# Reading a nanobody interface on a Bacillales FeS cluster biogenesis protein

An isoleucine stands out at this site, with several side chains from one nanobody loop gathered around it and both hydrophobic and acidic residues nearby. It belongs to the target, an FeS cluster biogenesis domain-containing protein from Bacillales. All structures and outcomes here come from prediction, and none has been measured.

Target sequence: MNIRVTPSAKEALQNVEQNQMIQLSFDRGSCDIVNTIYEMKIISKRSLQPYEKVVTVEDLEFIVDDDMEEVYDNELVIDHAAGAFVFKNHNQIFNNRVGLRYINS

Starting nanobody (VHH) sequence: EVQLVESGGGLVQPGGSLTLSCAASGSSFRLYVLAWYRQAPGKKRELVAGINHKGRTSYADSVKGRFTISRDNAKNSVYLQMNSLRAEDTAVYYCAVKSVKSPGELHWGQGTLVTVSS

Predicted complex (target, then binder):
């Protein structure tokens, strides 16, 4: 999967530490399954599940799953505008209010 | 653009069962969140059951243990098995979908009427 992080998004992620990873995950924590969507979770480094892989972009480590590769057609641009993260590609914006959460280990 | 056609509604006695079906047209059915909503006369449309692209399900409390949502990606279809039906289940039932990629509005079918009466 190809991930590009814009300069604005890189700045908004500047507090992600060397011992942390960014998990791109479909959040299952809500009772509202209809509105559940992919988000970003900052986690401590951990072992990967068999269906996961790491995509490194500069000094950022992203965990993606095989389902996300299919959902976003192997291409994702992570941007930051108007106080929120944006998932897009070269043609369209998918989500202009992507959540970011820090997860305690 | 997705089009949705519901079927399987009808008249059934209390305690009876029905299976609702919804056939979707268009591409990328596997990438949809699918849901059944219902609307009784004079009431707001309410979520009955949902199923996401990974197969996780959720149910309104009023139908847990009686209704089961399922999907068949090969047939571009979503189903609602309704068991132990009650008079209060009488409503127009709507199939609804949205893409998992984006927050967005649901796309609705035309509805199918379910009447539970003696």
């Amino acid at each position: 999967m190809n991930i590009r992080v814009t300069p604005s998004a890189k700045e908004a992620l500047q507090n992600v530490e060397q011992n942390q990873m960014i998990q791109l995950s479909f959040d299952r924590g809500s009772c509202d399954i209809v509105n559940t969507i992919y988000e970003m979770k900052i986690i401590s480094k951990r072992s990967l599940q068999p269906y996961e892989k790491v995509v490194t972009v500069e000094d950022l480590e992203f965990i993606v799953d095989d389902d996300m590769e299919e959902v976003y057609d192997n291409e994702l641009v992570i941007d930051h505008a108007a106080g929120a993260f944006v998932f897009k590609n070269h043609n369209q914006i998918f989500n202009n209010r992507v959540g970011l959460r820090y997860i305690n280990s | 653009e997705v089009q949705l056609v519901e079927s399987g509604g009808g008249l059934v006695q209390p305690g009876g069962s029905l299976t609702l079906s919804c056939a979707a047209s268009g591409s990328s059915f596997r990438l949809y969140v699918l849901a059944w909503y219902r609307q009784a006369p004079g009431k707001k449309r309410e979520l009955v059951a949902g199923i996401n692209h990974k197969g996780r399900t959720s149910y309104a409390d009023s139908v847990k243990g009686r209704f089961t949502i399922s999907r068949d990606n090969a047939k571009n279809s979503v189903y609602l098995q309704m068991n132990s039906l009650r008079a209060e289940d009488t409503a127009v039932y709507y199939c609804a979908v949205k893409s998992v990629k984006s927050p967005g509005e649901l796309h609705w079918g035309q509805g199918t009427l379910v009447t539970v009466s003696s």

Numbering is sequential along each chain, without an antibody scheme. Target residues are marked as such, and all others are the nanobody's, mostly in its binding loops, CDR1 to CDR3. Each variant is compared with its parent, the best design so far.

## 1. What does L31F do in CDR1?

L31F is predicted to be neutral. Leucine rests against target V71, and phenylalanine reaches target E70 as well. Elsewhere, H53, K98 and K101 each lose a hydrogen bond to the target, which may offset the added packing. The starting design remains the parent.

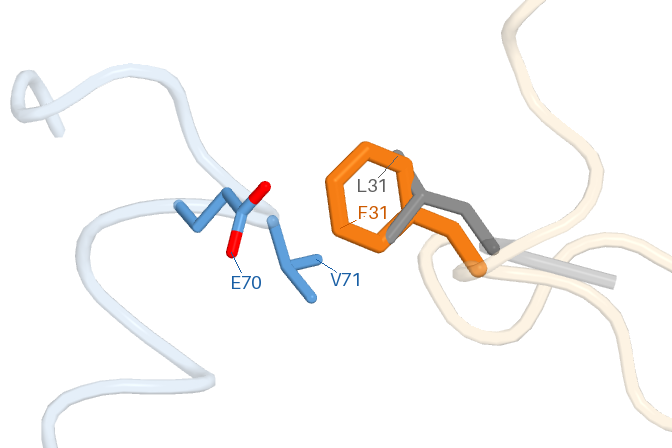
L31F beside target E70 and V71, with the old side chain gray, the new one orange and target residues blue. In every panel, a dashed line is a polar contact in that particular model; some don't hold up in repeat predictions, and the text doesn't count them.

## 2. How does H53D/P103A fare across CDR2 and CDR3?

The pair is predicted to be deleterious and is dropped. In the parent, H53 lies against target F26 and hydrogen-bonds to target D67, while P103 meets target I37 and N95. The variant cannot be placed reliably. Aspartate might repel target D67, and alanine gives up proline's rigidity, but neither effect is isolated.

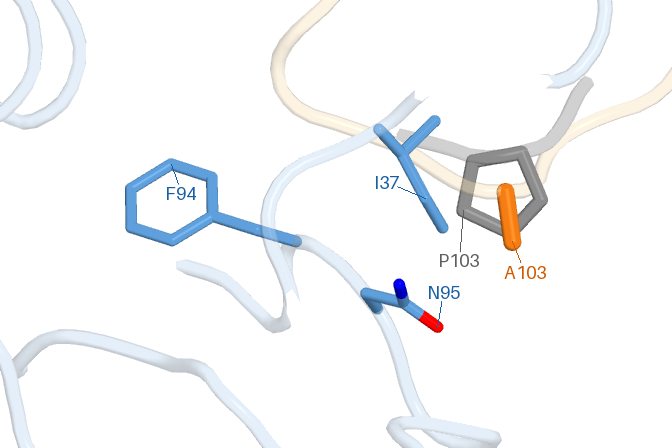
P103A with target I37, F94 and N95.

## 3. What follows from K54L/S58E in CDR2?

This variant is predicted to be beneficial and becomes the parent. K54 touches only target D67, whereas L54 also meets target F26 and R28. E58 keeps serine's contact with target I33 and adds hydrogen bonds to the backbone of target I33 and V34, although it presses against the like-charged target D32.

Other contacts shift too: H53 loses its bond to target D67, and K101 trades a bond with target Y72 for one with the backbone of target V71. Broader packing at 54 or a longer hydrogen-bond acceptor at 58 could each explain the gain.

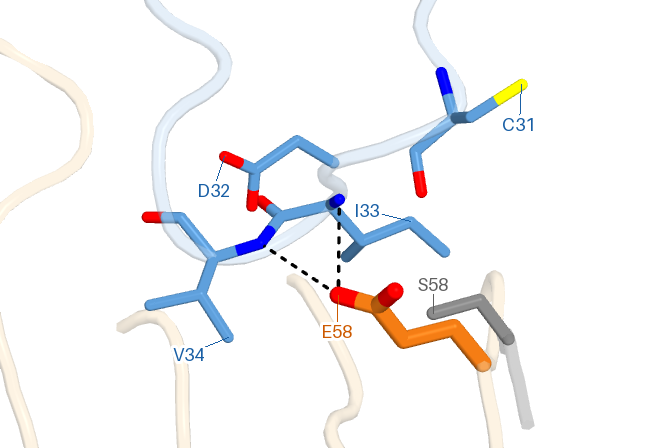
S58E with target C31, D32, I33 and V34.

## 4. What is the effect of S102K in CDR3?

S102K is predicted to be deleterious, so serine stays. Serine hydrogen-bonds to the backbone of target F94. Lysine instead leans on that residue and bonds to target Q92, while R30 loses packing against target E70. A short side chain bonded to backbone probably costs less to hold in place than a long, flexible one.

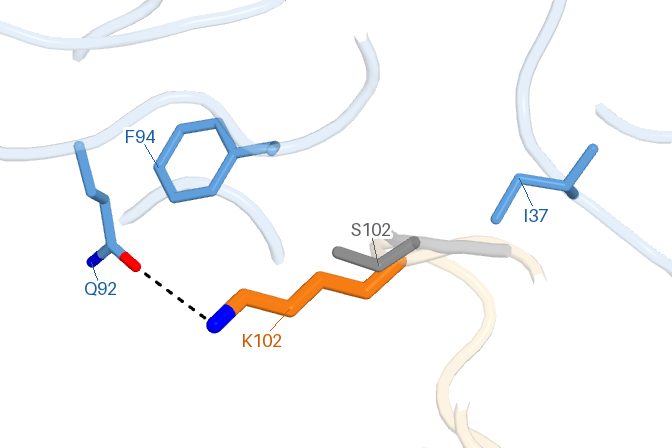
S102K with target I37, Q92 and F94.

## 5. How does N52D in CDR2 compare with the parent?

Predicted to be beneficial, N52D is carried forward. Asparagine touches target I33, and the similarly sized aspartate touches target F26 too. V33 gains contact with target I33, R56 moves its hydrogen bond from the backbone of target R28 to that of target F26, and E58 no longer holds its charge close to target D32. Although framework L47 loses contact with target V34, the loop seems to settle more comfortably.

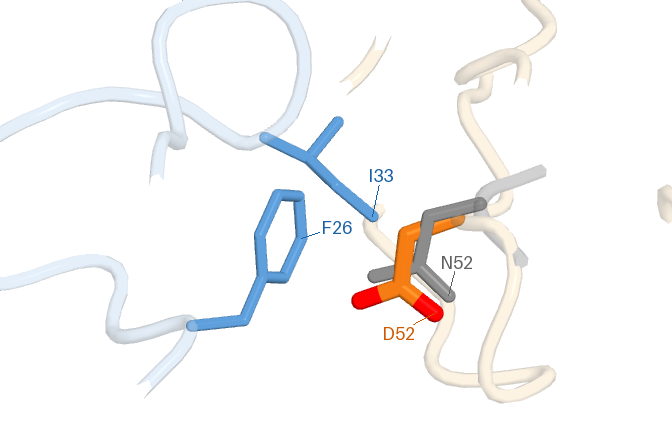
N52D with target F26 and I33.

## 6. What happens with L31K in CDR1?

L31K is predicted to be strongly beneficial and joins the parent. Lysine keeps leucine's contact with target V71 and adds a salt bridge to target D73. Its hydrocarbon stem and charged tip appear to suit a hydrophobic spot bordered by acid. Elsewhere, K98 gains a hydrogen bond to the backbone of target V34, and R30 loses packing against target E70.

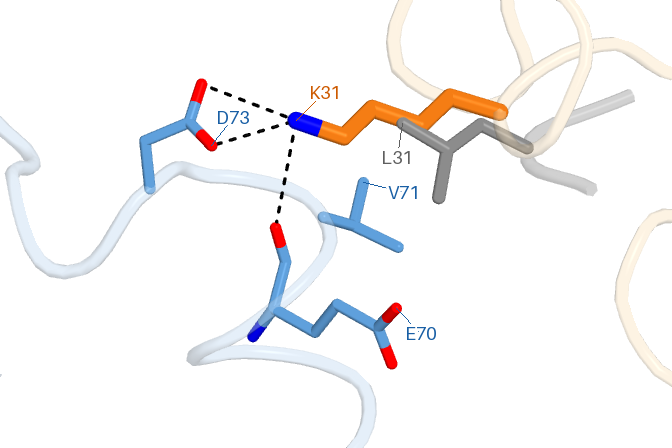
L31K with target E70, V71 and D73.

## 7. What does R30Q/K101R do in CDR1 and CDR3?

Together these mutations are predicted to be deleterious, and neither is kept. R30 forms a salt bridge with target E70, which glutamine only grazes. R101 retains lysine's contacts with target V71, Y72 and F94 and adds a salt bridge to target D73. Since K31 already pairs with that acid, the new bridge may not repay the lost one.

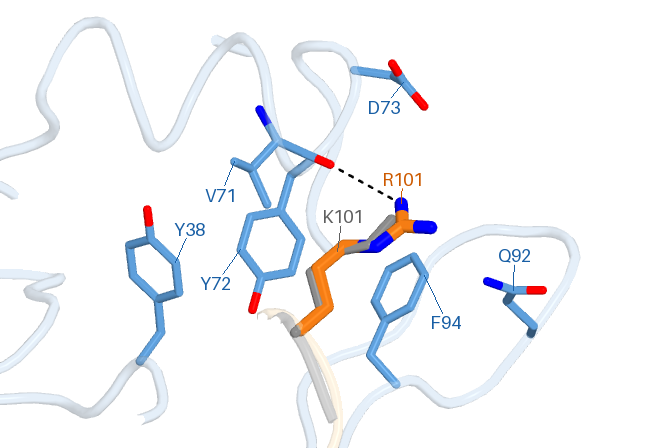
K101R among target residues including V71, Y72, D73 and F94.

## 8. How does K31L/S102R fare in the same loops?

The variant is predicted to be strongly deleterious and is set aside. L31 touches target E70 and V71 but gives up the salt bridge to target D73. R102 replaces serine's bond to target F94 with packing there and hydrogen bonds to target Q92 and the backbone of target I93. K98, V100 and L106 also gain contacts, to no avail. Variants 4 and 6 suggest that both mutations contribute to the loss.

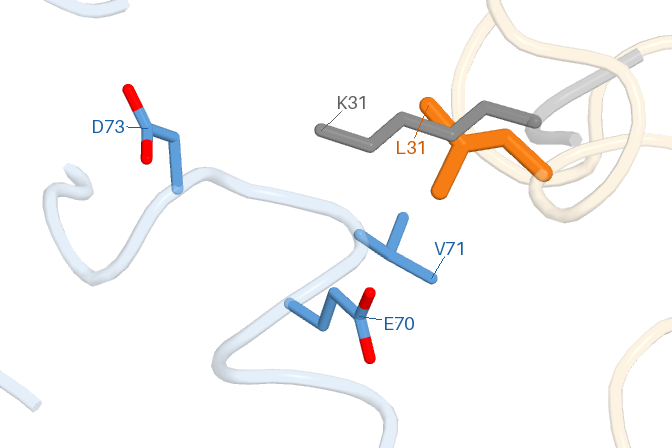
K31L with target E70, V71 and D73.

## 9. What comes of R56E/V100L in CDR2 and CDR3?

This combination is predicted to be strongly deleterious, leaving the parent unchanged. There, R56 lies along target R28, and V100 sits against target F26 and V71. The variant has no dependable modelled placement, so contacts cannot show whether charge reversal or added bulk is responsible.

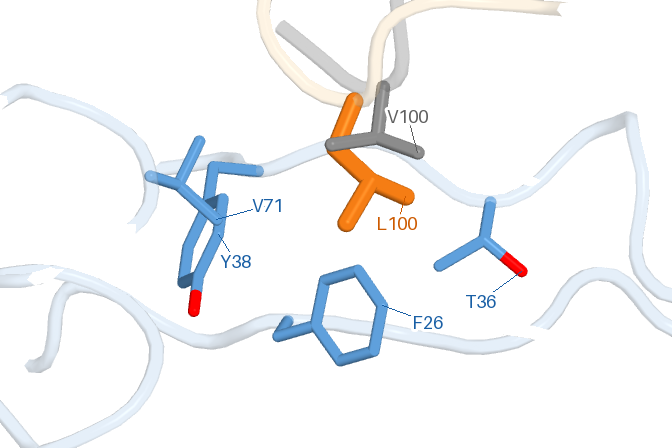
V100L with target F26, T36, Y38 and V71.

## 10. What does V100L do alone?

By itself, V100L is predicted to be strongly deleterious, so valine stays. Leucine keeps target V71 but leaves target F26 for target T36 and Y38, forming a backbone hydrogen bond with the latter. H53 loses its own bond to target Y38, and K98 switches from the backbone of target V34 to that of target T36. The larger side chain seems to disturb a fit suited to compact valine.

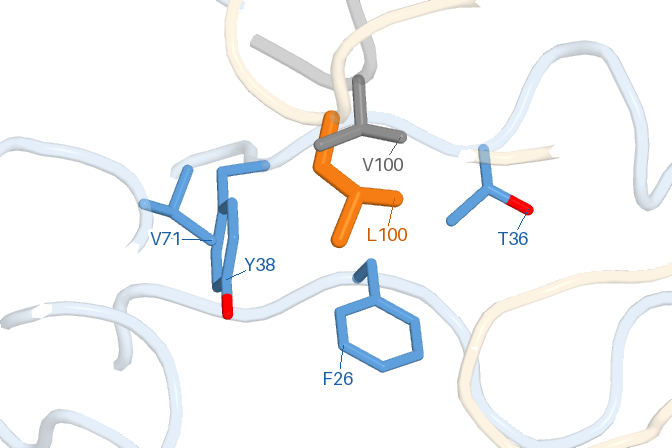
V100L beside target F26, T36, Y38 and V71.

## 11. What is the effect of D52V/T57M in CDR2?

D52V/T57M is predicted to be strongly deleterious and is dropped. Valine touches target F26 and I33 as aspartate does, and position 57 only brushes target I33 with either side chain. K31 loses contact with target V71, while R30, H53 and L106 gain packing. These contacts explain little. Losing the polar group at 52 may matter, but the pair does not isolate it.

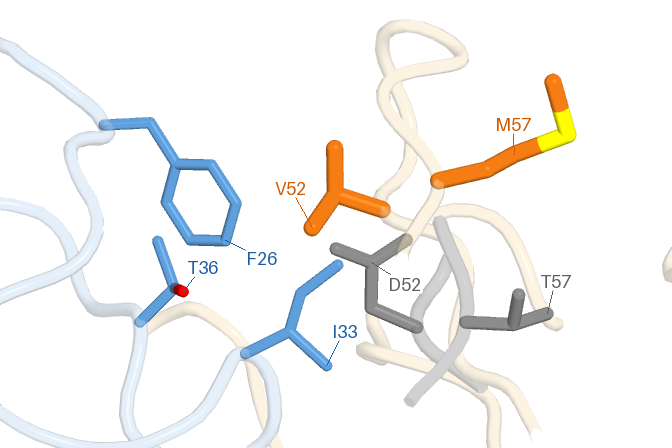
D52V/T57M with target F26, I33 and T36.

## 12. How does R30S/T57R fare across CDR1 and CDR2?

The two mutations together are predicted to be strongly deleterious, and the parent stands. Serine loses the salt bridge to target E70 and finds no lasting partner. Arginine at 57, like threonine, hardly reaches target I33, and V33 loses contact with that residue. The missing bridge is a plausible cause, though T57R may share responsibility.

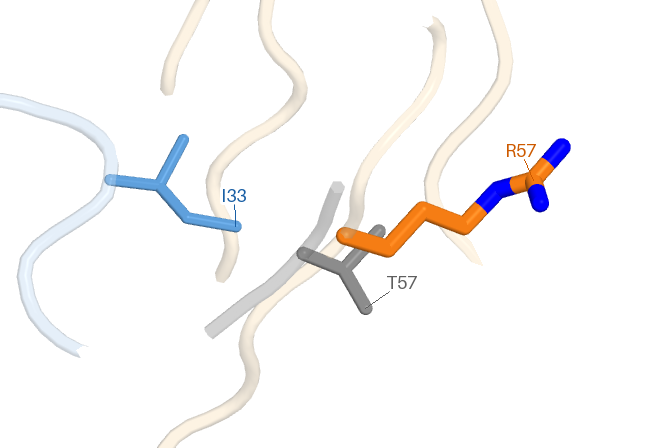
T57R with target I33.

## 13. What happens with R30K in CDR1?

R30K is predicted to be deleterious, so arginine is retained. Lysine preserves the salt bridge to target E70 and also packs against it, while L106 gains contact with target V34. The contacts do not account for the decline. Arginine's broad guanidinium group may simply pair better with this carboxylate.

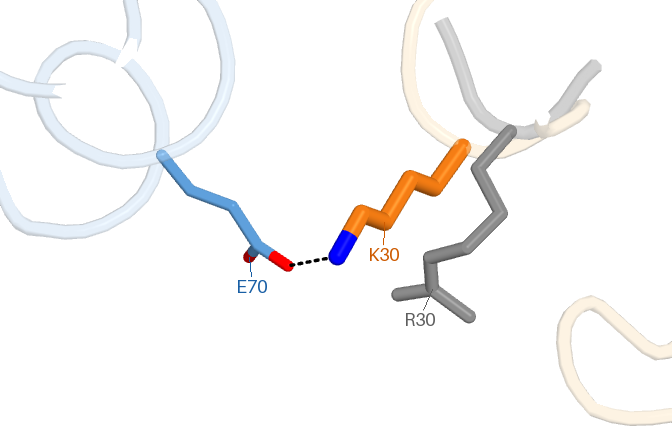
R30K with target E70.

## 14. What does D52L do in CDR2?

This mutation is predicted to be strongly deleterious and is not kept. Leucine meets target F26 and I33, as aspartate does. R30 and L106 gain packing, but V33 loses target I33 and K101 loses its bond to the backbone of target V71. Despite its hydrophobic neighbors, position 52 appears to prefer a small polar residue, consistent with variants 5 and 11.

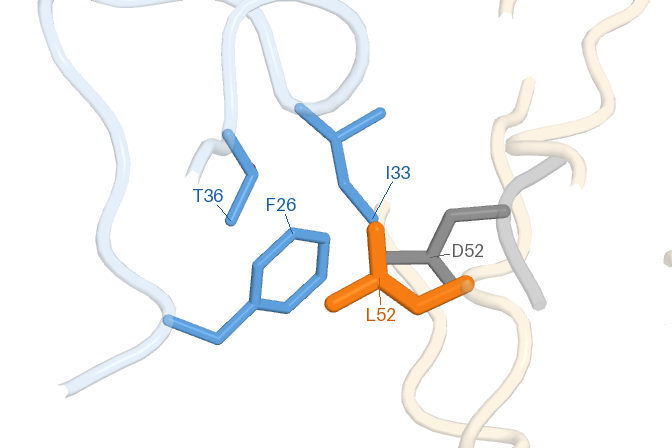
D52L with target F26, I33 and T36.

## 15. How does V100Y in CDR3 compare with the parent?

Tyrosine here is predicted to be strongly deleterious, and valine remains. Valine nestles against target F26 and V71, whereas the variant yields no trustworthy bound structure. As with leucine, the likely problem is too much bulk for the space.

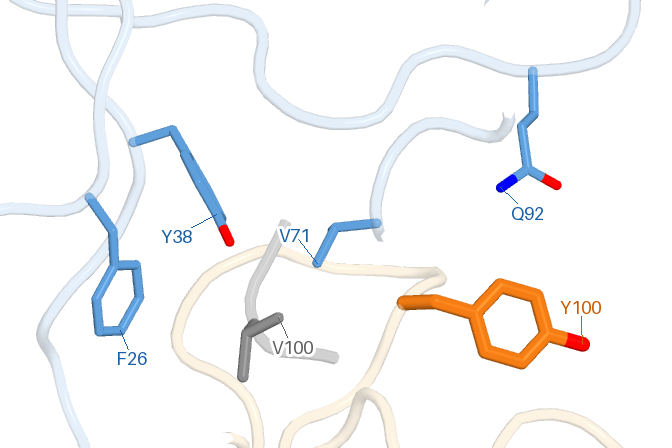
V100Y laid onto the parent's pose, with target F26, Y38, V71 and Q92.

## 16. What follows from R30S/D52P in CDR1 and CDR2?

The pair is predicted to be strongly deleterious and is discarded. It replaces the salt-bridge partner of target E70 and the aspartate beside target F26 and I33. The variant's placement is too uncertain to read new contacts. Serine cannot form the bridge and proline may distort CDR2, but their shares are unknown.

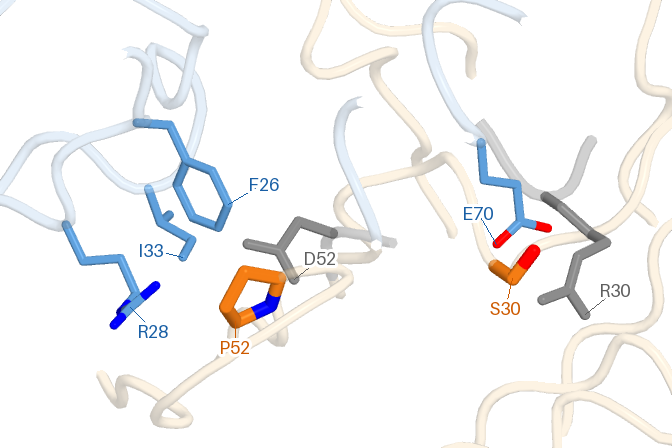
R30S/D52P with target F26, R28, I33 and E70.

## 17. What is the effect of V33N in CDR1?

V33N is predicted to be strongly deleterious, so the parent is kept. Valine lies against target I33 and V34. Asparagine keeps only the latter and hydrogen-bonds to the backbone of target V34 and T36, while K98 shifts its bond from target V34 to target N35. The new bonds probably fail to repay the cost of burying an amide in a hydrophobic patch.

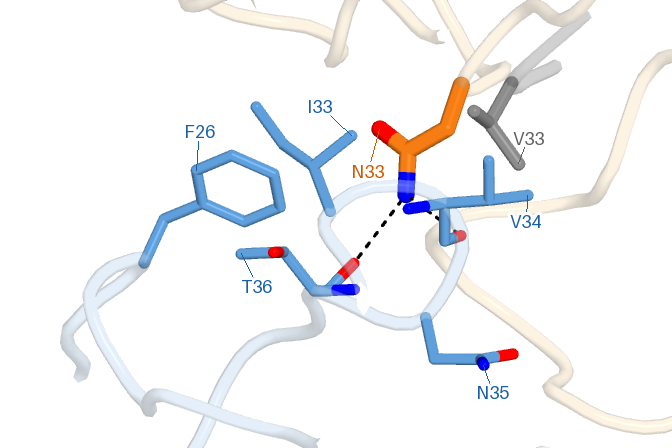
V33N with target F26, I33, V34, N35 and T36.

## 18. What happens with G50H in CDR2?

Histidine at 50 is predicted to be strongly deleterious, and glycine stays. Glycine makes only glancing contact with target I33, and the variant finds no reliable binding position. The lack of a side chain may be what leaves room for the target's isoleucine.

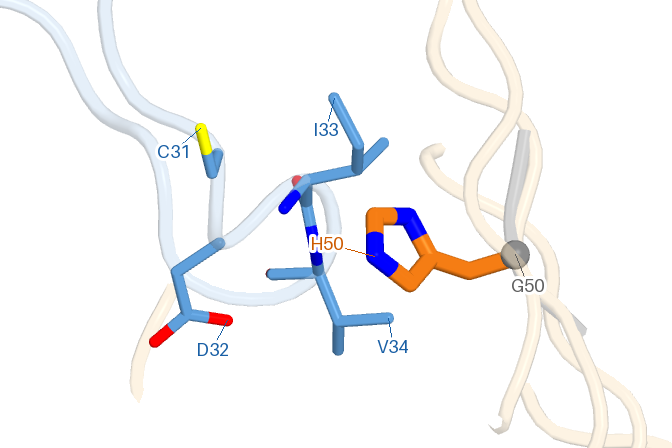
G50H laid onto the parent's pose, with target C31, D32, I33 and V34.

## The best design and what the target favors

The best design is variant 6, which carries L31K/N52D/K54L/S58E. Relative to the start, this set is predicted to be strongly beneficial, and its interface is modelled with confidence.

Final sequence: EVQLVESGGGLVQPGGSLTLSCAASGSSFRKYVLAWYRQAPGKKRELVAGIDHLGRTEYADSVKGRFTISRDNAKNSVYLQMNSLRAEDTAVYYCAVKSVKSPGELHWGQGTLVTVSS

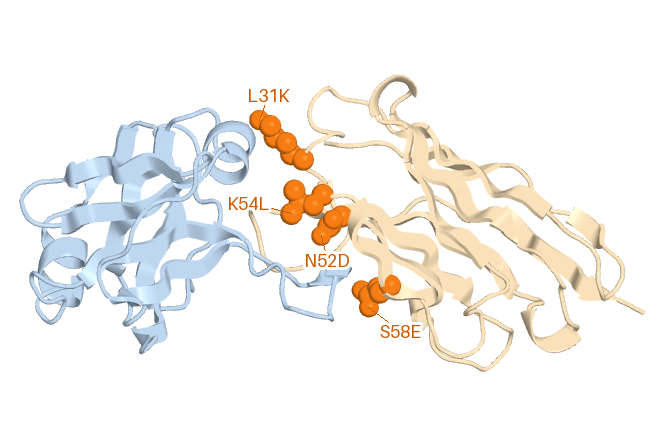
The whole final complex, with the target pale blue, the nanobody pale orange and side chains that differ from the start as orange spheres.

The predictions favor positive charge from CDR1 along the target's acidic edge: arginine at 30 for target E70, and lysine at 31 for target V71 and D73. They favor compact hydrophobic residues on the nonpolar patches, with V33 against target I33 and V34, and V100 against target F26 and V71.

In CDR2, they favor aspartate at 52 and, as a pair, leucine at 54 with glutamate at 58. H53 and R56 add contacts with target F26, Y38 and R28. In CDR3, K98, K101 and the small S102 hydrogen-bond to the target's backbone, while P103 meets target I37 and N95.

The predictions disfavor extra bulk at 50 or 100, an amide at 33, hydrophobic replacements at 52, long basic side chains at 102 and the loss of arginine at 30. Added contacts alone are a poor guide, since several variants gain them and are still predicted to be deleterious.